# Design review: a minibinder against the aspartate carbamoyltransferase regulatory chain

An arginine stood out at this site, sitting in a loop just past the target's first strand, where it met both the backbone and the side chains of the binder. The target was the aspartate carbamoyltransferase regulatory chain from Spirochaetales, or possibly one domain of it, and the binder was a 63-residue miniprotein. All structures and binding effects described here were computed, and none was measured.

Target sequence: MKEIYKVYRIENGTVIDHLPAGTALKVIEIIGKNSDDFIAIGMNLDSRKIGKKDLIKYENKFLARDETDKLALLAPGASINIVKDGMVVEKRKISIPAILKNIIACKNPNCICNLEKVETEFYLTNEEKKQYRCKYCEREYEISDDFLF

Starting binder: SLVNFEGFSKEEMKEYVYYALPMIIDPEDPIDVERDGDALIVYWKGKRLRLEVEPRYYEVEVL

A model of the two together, with the target as the first chain:
């Protein structure tokens, strides 16, 4: 008996690779999906780089800047492959942004960001801890998923 | 196969395989690749895989 596998191929869109295992569904929840186009997900795949990985293929979706910033917080070190006409035209390794504008909320209820409709701005203070300082109230936070807008 | 590999260098074929099959083959795994007509033969972890490119999927046969 032949052993044959079929792996979905996207023509135009985005392949997110090297997601830590268990993060793909959270990424889709936060980043979203195209309304009518297929999404392929690989979960718990072998990876020499990180042991186990998840992977997402988005047909007809290219990430906006705010989506790549959110992705960087959820899965720093993930790879983005931009696909056009069935070929990769750009490869990027995602890194934690030094500055986050209107990506995360400030947890200080007395911050001007929460008292007035001022867009949030945060500065990276510790990359390993995903720690950021609020521009306005200067509180520091280790960022978790519940900060994301 | 939708891709004509005839003009690809060995390195271009390897890069294509790593792109096409990230659900199977990690870029950190060493591979070798050779052309078989309009398909690629991939040597990975002691296995031989035959890769064909179709409109909506990559077809991978374990040889």
């Amino acid at each position: 008996m032949k052993e044959i596998y079929k792996v979905y191929r996207i023509e135009n869109g985005t392949v997110i690779d090297h997601l830590p295992a268990g993060t793909a569904l959270k990424v889709i929840e936060i980043i979203g999906k195209n309304s009518d186009d297929f999404i392929a997900i690989g979960m718990n795949l072998d990876s020499r780089k990180i042991g186990k990985k998840d992977l997402i293929k988005y047909e007809n979706k290219f990430l906006a800047r705010d989506e790549t910033d959110k992705l960087a917080l959820l899965a720093p070190g993930a790879s983005i492959n931009i696909v056009k006409d069935g070929m990769v035209v750009e490869k990027r390794k995602i890194s934690i942004p030094a500055i986050l504008k209107n990506i995360i909320a400030c947890k200080n209820p007395n911050c001007i960001c929460n008292l007035e409709k001022v867009e949030t701005e945060f500065y990276l203070t510790n990359e390993e801890k995903k720690q950021y300082r609020c521009k306005y109230c200067e509180r520091e936070y280790e960022i978790s998923d519940d900060f994301l807008f | 196969s939708l891709v004509n590999f005839e003009g690809f260098s060995k390195e271009e074929m390897k890069e294509y395989v790593y792109y096409a099959l990230p659900m199977i083959i990690d870029p950190e795994d060493p591979i070798d690749v050779e052309r078989d007509g309009d398909a690629l033969i991939v040597y990975w972890k002691g296995k031989r895989l035959r890769l064909e490119v179709e409109p909506r999927y990559y077809e991978v046969e374990v040889l």

In the starting model, the binder's fourth strand paired with the target's backbone at E3, Y5 and V7, beside that arginine, R9. The binder's first helix rested on target V83, M87 and V88, and the following loop ran past target L45 and L55 toward R48 and K49. Each step made one or two replacements in the parent sequence, meaning the best design up to that point.

## 1. Y57→S

Binder Y57, in the fourth strand, lay against target K6. The thing to know about Y57→S is that it weakened the predicted interaction, and it was not kept. Serine only grazed target K6, V7 and R9, while binder E59 left target I4 to form a salt bridge with K6. That bridge apparently could not make up for a ring lying along the lysine's hydrocarbon stem.

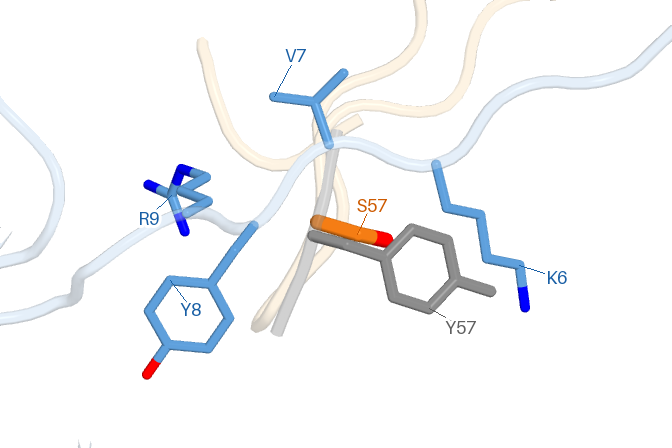
Y57→S is shown beside target K6, V7, Y8 and R9, with the old side chain gray, the new one orange and the target's residues blue. In every panel, a dashed line is a polar contact in that particular model; only those that persist from model to model count as bonds in the text.

## 2. Y58→F

Binder Y58 made a backbone hydrogen bond with target V7 and leaned on R9. As I read the prediction, Y58→F was a non-event for binding, so tyrosine stayed. Phenylalanine kept both interactions, which suggested that the hydroxyl added little here.

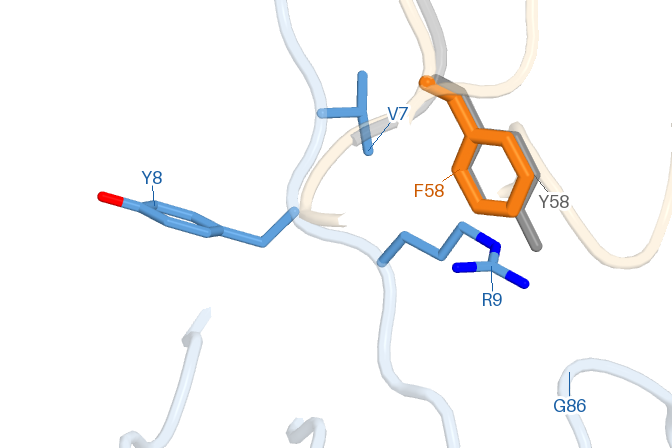
Y58→F is shown with target V7, Y8, R9 and G86.

## 3. Y19→F

Binder Y19, in the first helix, rested on target V83 and V88. Set against the parent sequence, Y19→F was predicted to outperform it and was carried forward. Phenylalanine touched the same valines, and binder M23 picked up target A40 and I41. A likely reason for the gain was that the nonpolar patch no longer had to accommodate a hydroxyl, which valine side chains cannot hydrogen-bond.

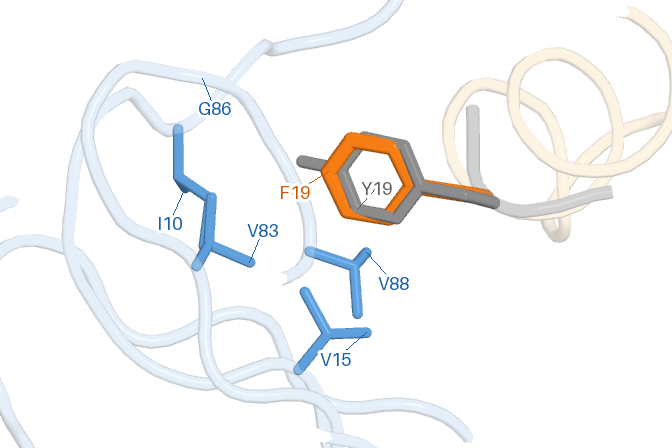
Y19→F is shown with target I10, V15, V83 and V88.

## 4. E28→D

Binder loop residue E28 lay against target R48 and K49. The predicted consequence of E28→D was preserved binding, and the parent sequence stood. The shorter aspartate reached only R48, which binder D26 now touched too, and binder M23 lost target A40 and I41. Keeping a negative charge near this basic loop seemed to matter more than reach.

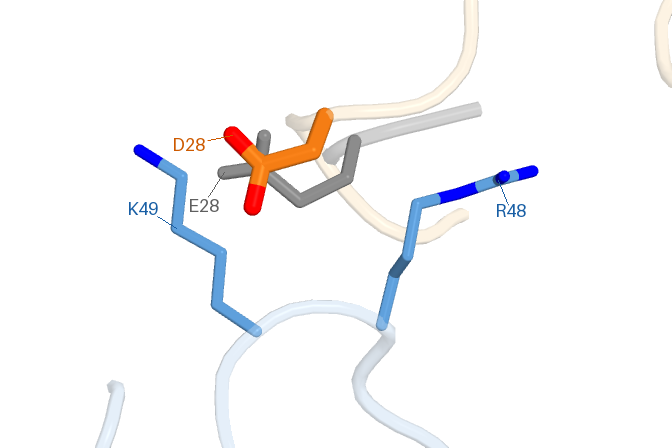
E28→D is shown with target R48 and K49.

## 5. D26→M

Binder D26, in the same loop, touched target S47 and hydrogen-bonded to the backbone of R48. The main point about D26→M is that it weakened the modelled interaction, so aspartate remained. Methionine settled on target D46 instead. Binder M23 lost target A40 and I41, binder I24 lost target V7, and binder E54 gained a backbone hydrogen bond to target R9. The cost probably came from giving up the bond to R48, which may have positioned the loop.

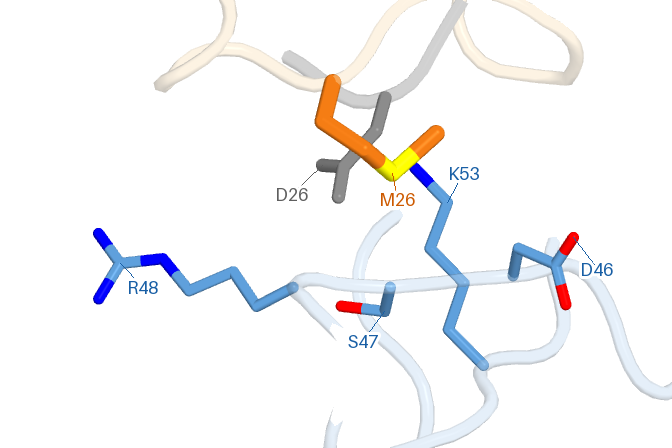
D26→M is shown with target D46, S47, R48 and K53.

## 6. E28→K

This replacement reversed the charge of binder E28, which lay against target R48 and K49. To my eye, E28→K was a loss for predicted binding, and it was dropped. Lysine touched only R48, and several contacts shifted elsewhere. Aspartate had also given up K49 without penalty, so a positive charge facing a positive target loop was the likelier cause.

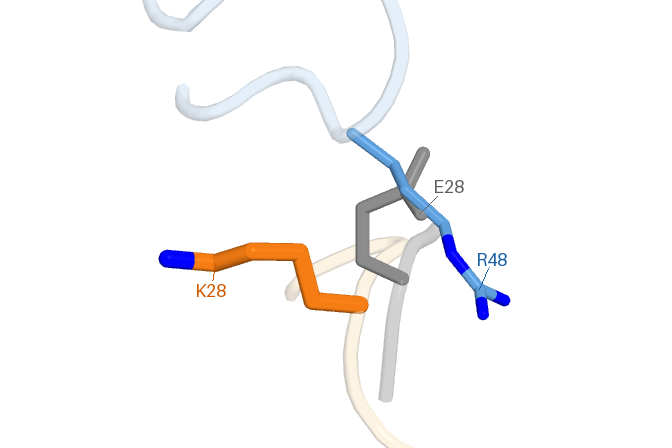
E28→K is shown with target R48, the old binder laid onto the new pose.

## 7. V53→T

Binder V53, in the third strand, sat against target R9. Compared with the parent sequence, V53→T was predicted to underperform and was not kept. Threonine still touched R9, and binder M23 lost only the contacts it had shed harmlessly in step 4, so the contacts did not explain the result. A hydroxyl may have suited the arginine's stem less well than a methyl group.

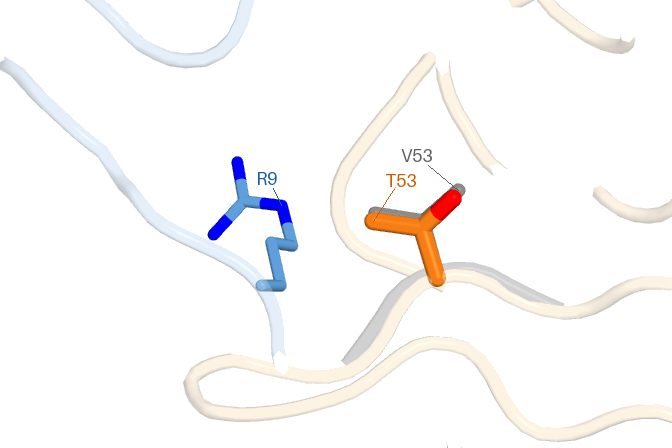
V53→T is shown with target R9.

## 8. A20→Y

Binder A20, in the first helix, only brushed target V7 and K57. The consequence of A20→Y was greatly weakened binding in the prediction, and alanine stayed. The variant could not be placed reliably on the target, leaving no new contacts to interpret. Plausibly the helix sat too close to the target here to admit a large ring.

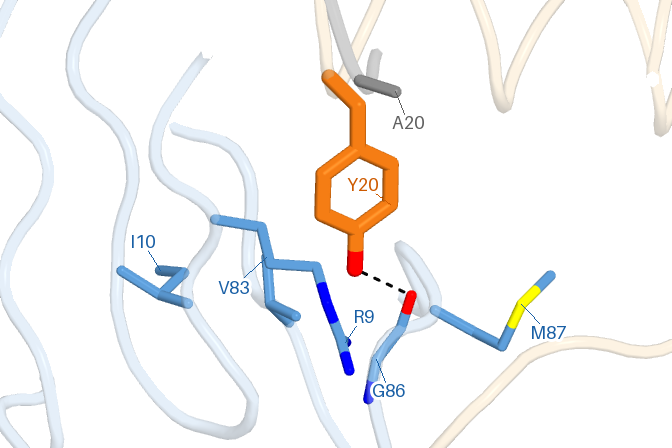
A20→Y is shown with target R9, I10, V83, G86 and M87.

## 9. P30→A + E59→P

Binder loop residue P30 grazed target R48, and binder E59, in the fourth strand, lay on target I4. What mattered about P30→A + E59→P was that it severely weakened the predicted interaction, and neither replacement was kept. No trustworthy pose emerged. Proline lacks a backbone NH and tends to distort strands, making E59→P the stronger suspect, though neither replacement was tested alone.

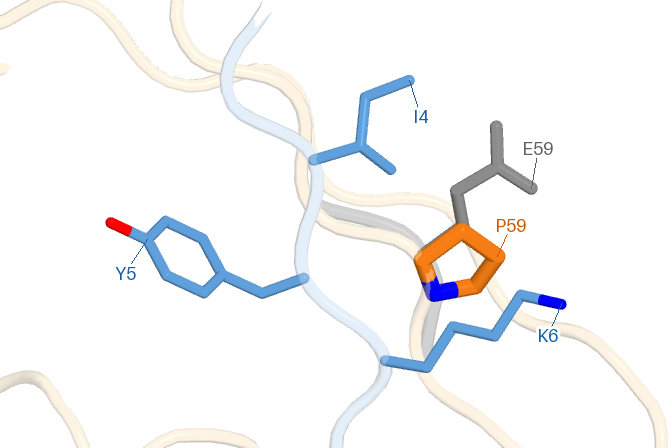
E59→P is shown with target I4, Y5 and K6.

## 10. F8→W + P27→D

In separate binder loops, F8 rested on target M87, and P27 lightly touched target D17, H18 and K53. The way I saw it, F8→W + P27→D was a gain for predicted binding, and both entered the parent sequence. W8 stayed on M87, now joined by binder V3, while D27 hydrogen-bonded to H18 and binder M23 lost target I41. Fuller cover of M87, the new hydrogen bond or both could have been responsible.

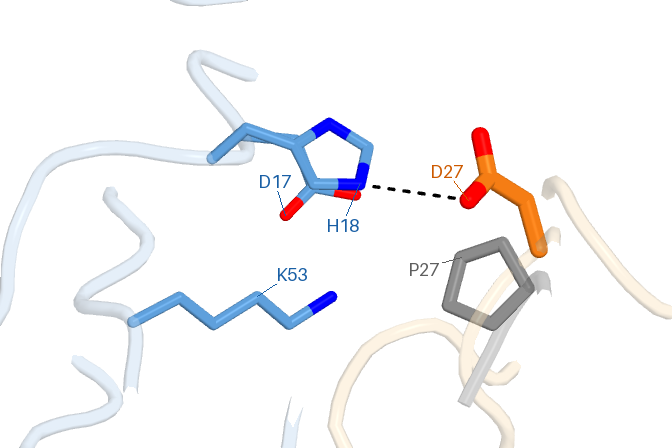
P27→D is shown with target D17, H18 and K53.

## 11. E12→A

Binder E12, in the first helix, had no lasting contact with the target. In predicted standing, E12→A matched the parent sequence, which was retained. Alanine made no stable contact either, as expected of a position outside the interface.

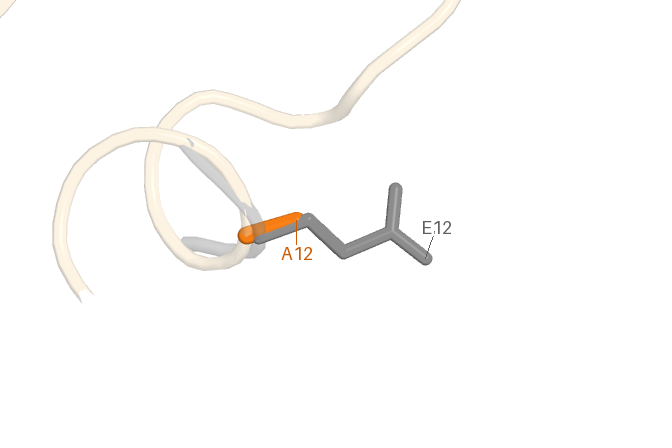
E12→A is shown with no target residue close enough to be drawn.

## 12. D29→A

Binder loop residue D29 formed a salt bridge with target R48. The computed consequence of D29→A was preserved binding, and the parent sequence was unchanged. Alanine scarcely reached R48, but binder D26 formed a bridge to it while shifting from target S47 to D46. Binder D27 gained a hydrogen bond to S47, and binder P22 lost its bond to target K53. The neighbouring acids appeared to compensate for the missing charge.

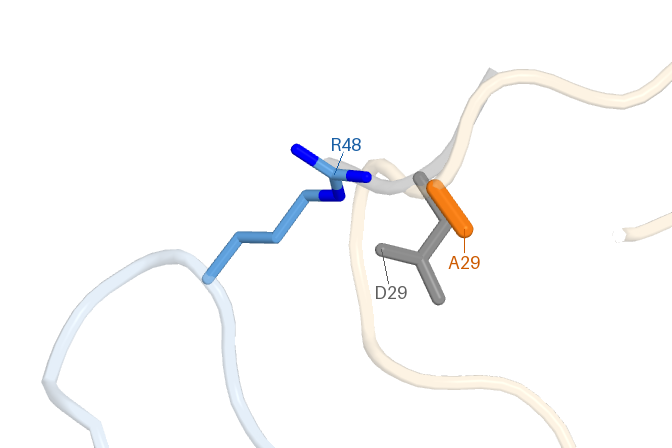
D29→A is shown with target R48.

## 13. L2→F + V60→E

Binder loop residue L2 skimmed target R9, and binder V60, in the fourth strand, paired its backbone with target Y5. The thing to know about L2→F + V60→E is that it sharply weakened the predicted interaction, so both were discarded. The complex could not be modelled with confidence. Exchanging a strand-favouring valine for a charged residue may have upset the pairing, but a contribution from L2→F could not be excluded.

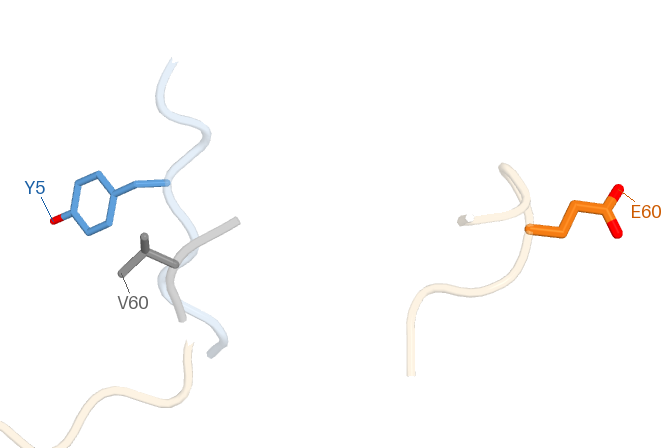
V60→E is shown with target Y5, the variant laid onto the earlier design's pose.

## 14. F19→M

Binder F19 covered target V83 and V88. I read F19→M as neutral for predicted binding, and phenylalanine stayed. Methionine held V88 but not V83, and binder V3 came away from target M87. Together with step 3, this suggested that the position favoured a nonpolar side chain without requiring a ring.

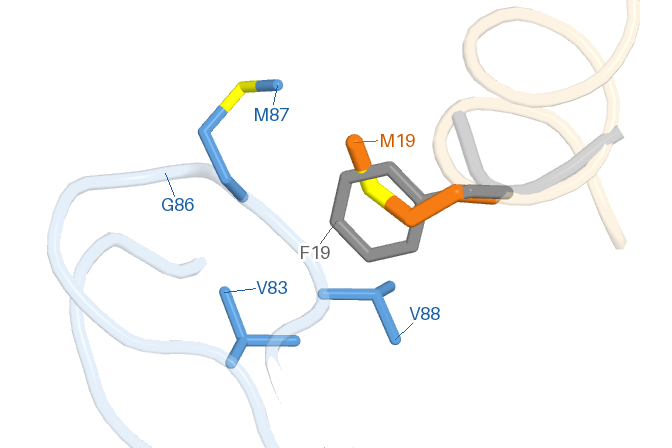
F19→M is shown with target V83, G86, M87 and V88.

## 15. P22→Q + I24→L

In the loop after the first helix, binder P22 touched target L55 and made a backbone hydrogen bond to K53, while binder I24 lay on target V7. Against the parent sequence, P22→Q + I24→L came out level in the prediction and was not adopted. Q22 kept proline's contacts and added a hydrogen bond to target D17, whereas L24 had no persistent contact. A gain and a loss may have cancelled, or neither may have mattered much.

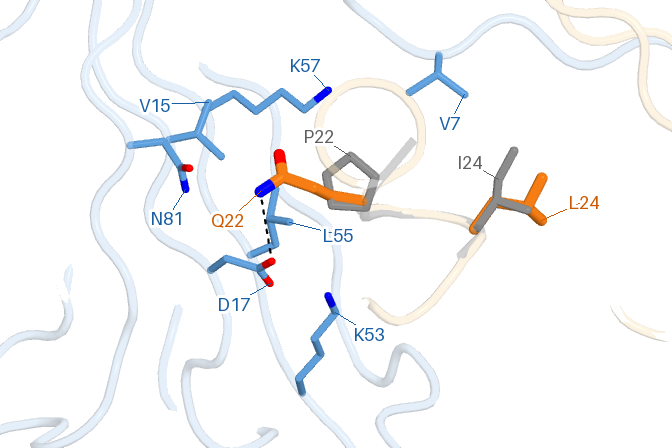
P22→Q + I24→L is shown with target V7, D17, K53 and L55.

## 16. P22→M

Binder P22, with its contact to target L55 and backbone bond to K53, was now replaced alone. The predicted consequence of P22→M was strengthened binding, and it joined the parent sequence. Methionine kept both interactions and extended to target V15, D17 and K57, while binder F19 also reached V15. The long, flexible side chain probably filled space over the target's strands that proline had left open.

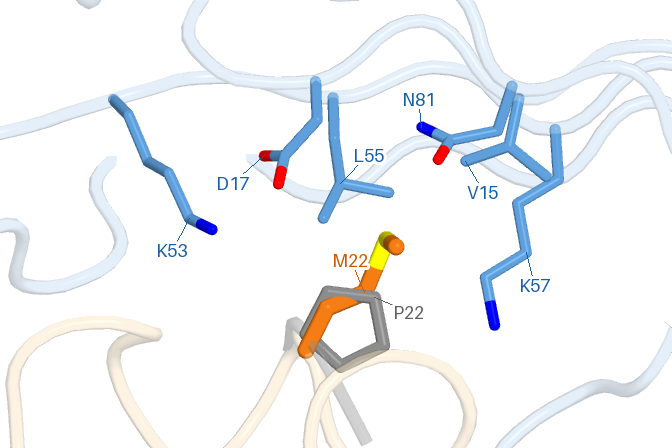
P22→M is shown with target V15, D17, K53, L55 and K57.

## 17. M23→K

Binder loop residue M23 nestled against target V7, L45 and L55. The essential point about M23→K is that it greatly weakened the computed interaction, so methionine was retained. Lysine kept only L45, and binder V3 lost target M87. New hydrogen bonds from binder D26 and E54, to target S47 and R9 respectively, did not offset this. Placing a charge in a hydrophobic patch was the probable cost.

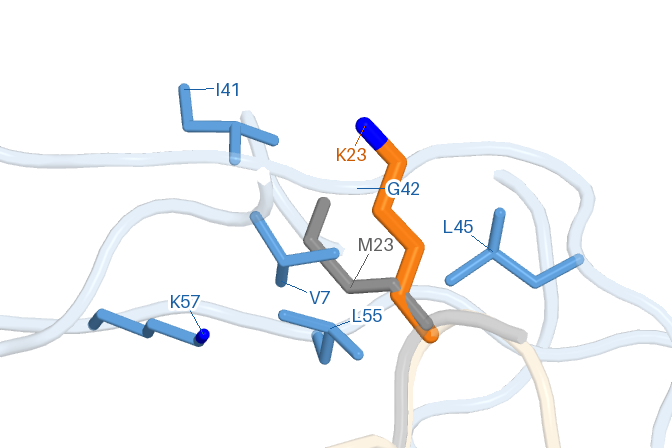
M23→K is shown with target V7, L45, L55 and K57.

## 18. R56→W + E59→F

Binder loop residue R56 shared a backbone hydrogen bond with target R9, and binder E59 lay on target I4. In my view, R56→W + E59→F made no real difference to predicted binding, and the parent sequence stood. W56 kept the backbone bond, and F59 touched target K6 as well as I4. Both positions seemed tolerant of a new side chain so long as the backbone pairing survived.

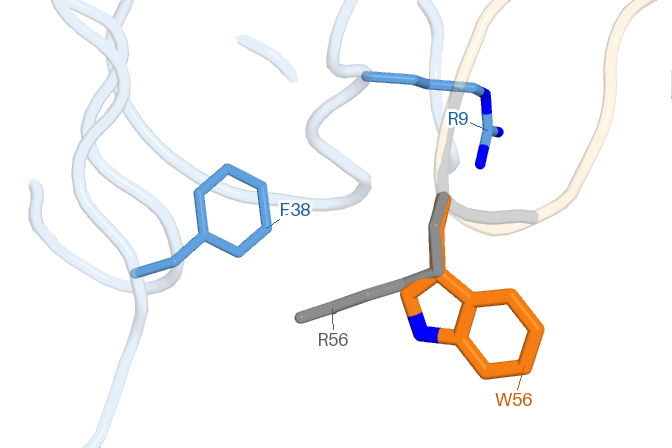
R56→W is shown with target R9 and F38.

## The resulting design

The best design came from step 16 and carried F8→W + Y19→F + P22→M + P27→D. It was predicted to bind far better than the starting binder, and its interface was modelled with confidence.

Final binder: SLVNFEGWSKEEMKEYVYFALMMIIDDEDPIDVERDGDALIVYWKGKRLRLEVEPRYYEVEVL

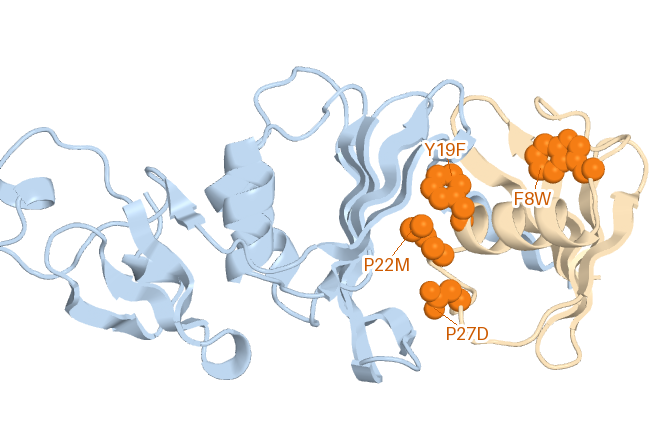
The whole final complex is shown with the target pale blue, the binder pale orange and the side chains that differ from the start as orange spheres.

## What the predictions favoured

The predictions favoured an intact pairing strand, with the backbone of binder residues 56, 58, 60 and 62 bonded to target R9, V7, Y5 and E3. Nearby, tyrosine did better than serine at binder position 57, over target K6. Against target R9, valine did better than threonine at 53, and either tyrosine or phenylalanine served at 58.

They also favoured nonpolar side chains on the target's hydrophobic surface. That meant phenylalanine or methionine at binder position 19 by target V88, methionine at 22 reaching target V15 and L55, and methionine at 23 against target V7, L45 and L55. Tryptophan at binder position 8, on target M87, and aspartate at 27, by target H18 and K49, helped as a pair and were never separated.

Facing target R48 and K49, the models preferred an acidic binder loop, with aspartate at 26 and either acid at 28, although the charge at 29 was dispensable. They disfavoured methionine at 26 and lysine at 28, and much more strongly lysine at 23 and a bulky ring at 20. Proline at 59 and glutamate at 60 also looked worth avoiding, though each was tested only alongside another replacement.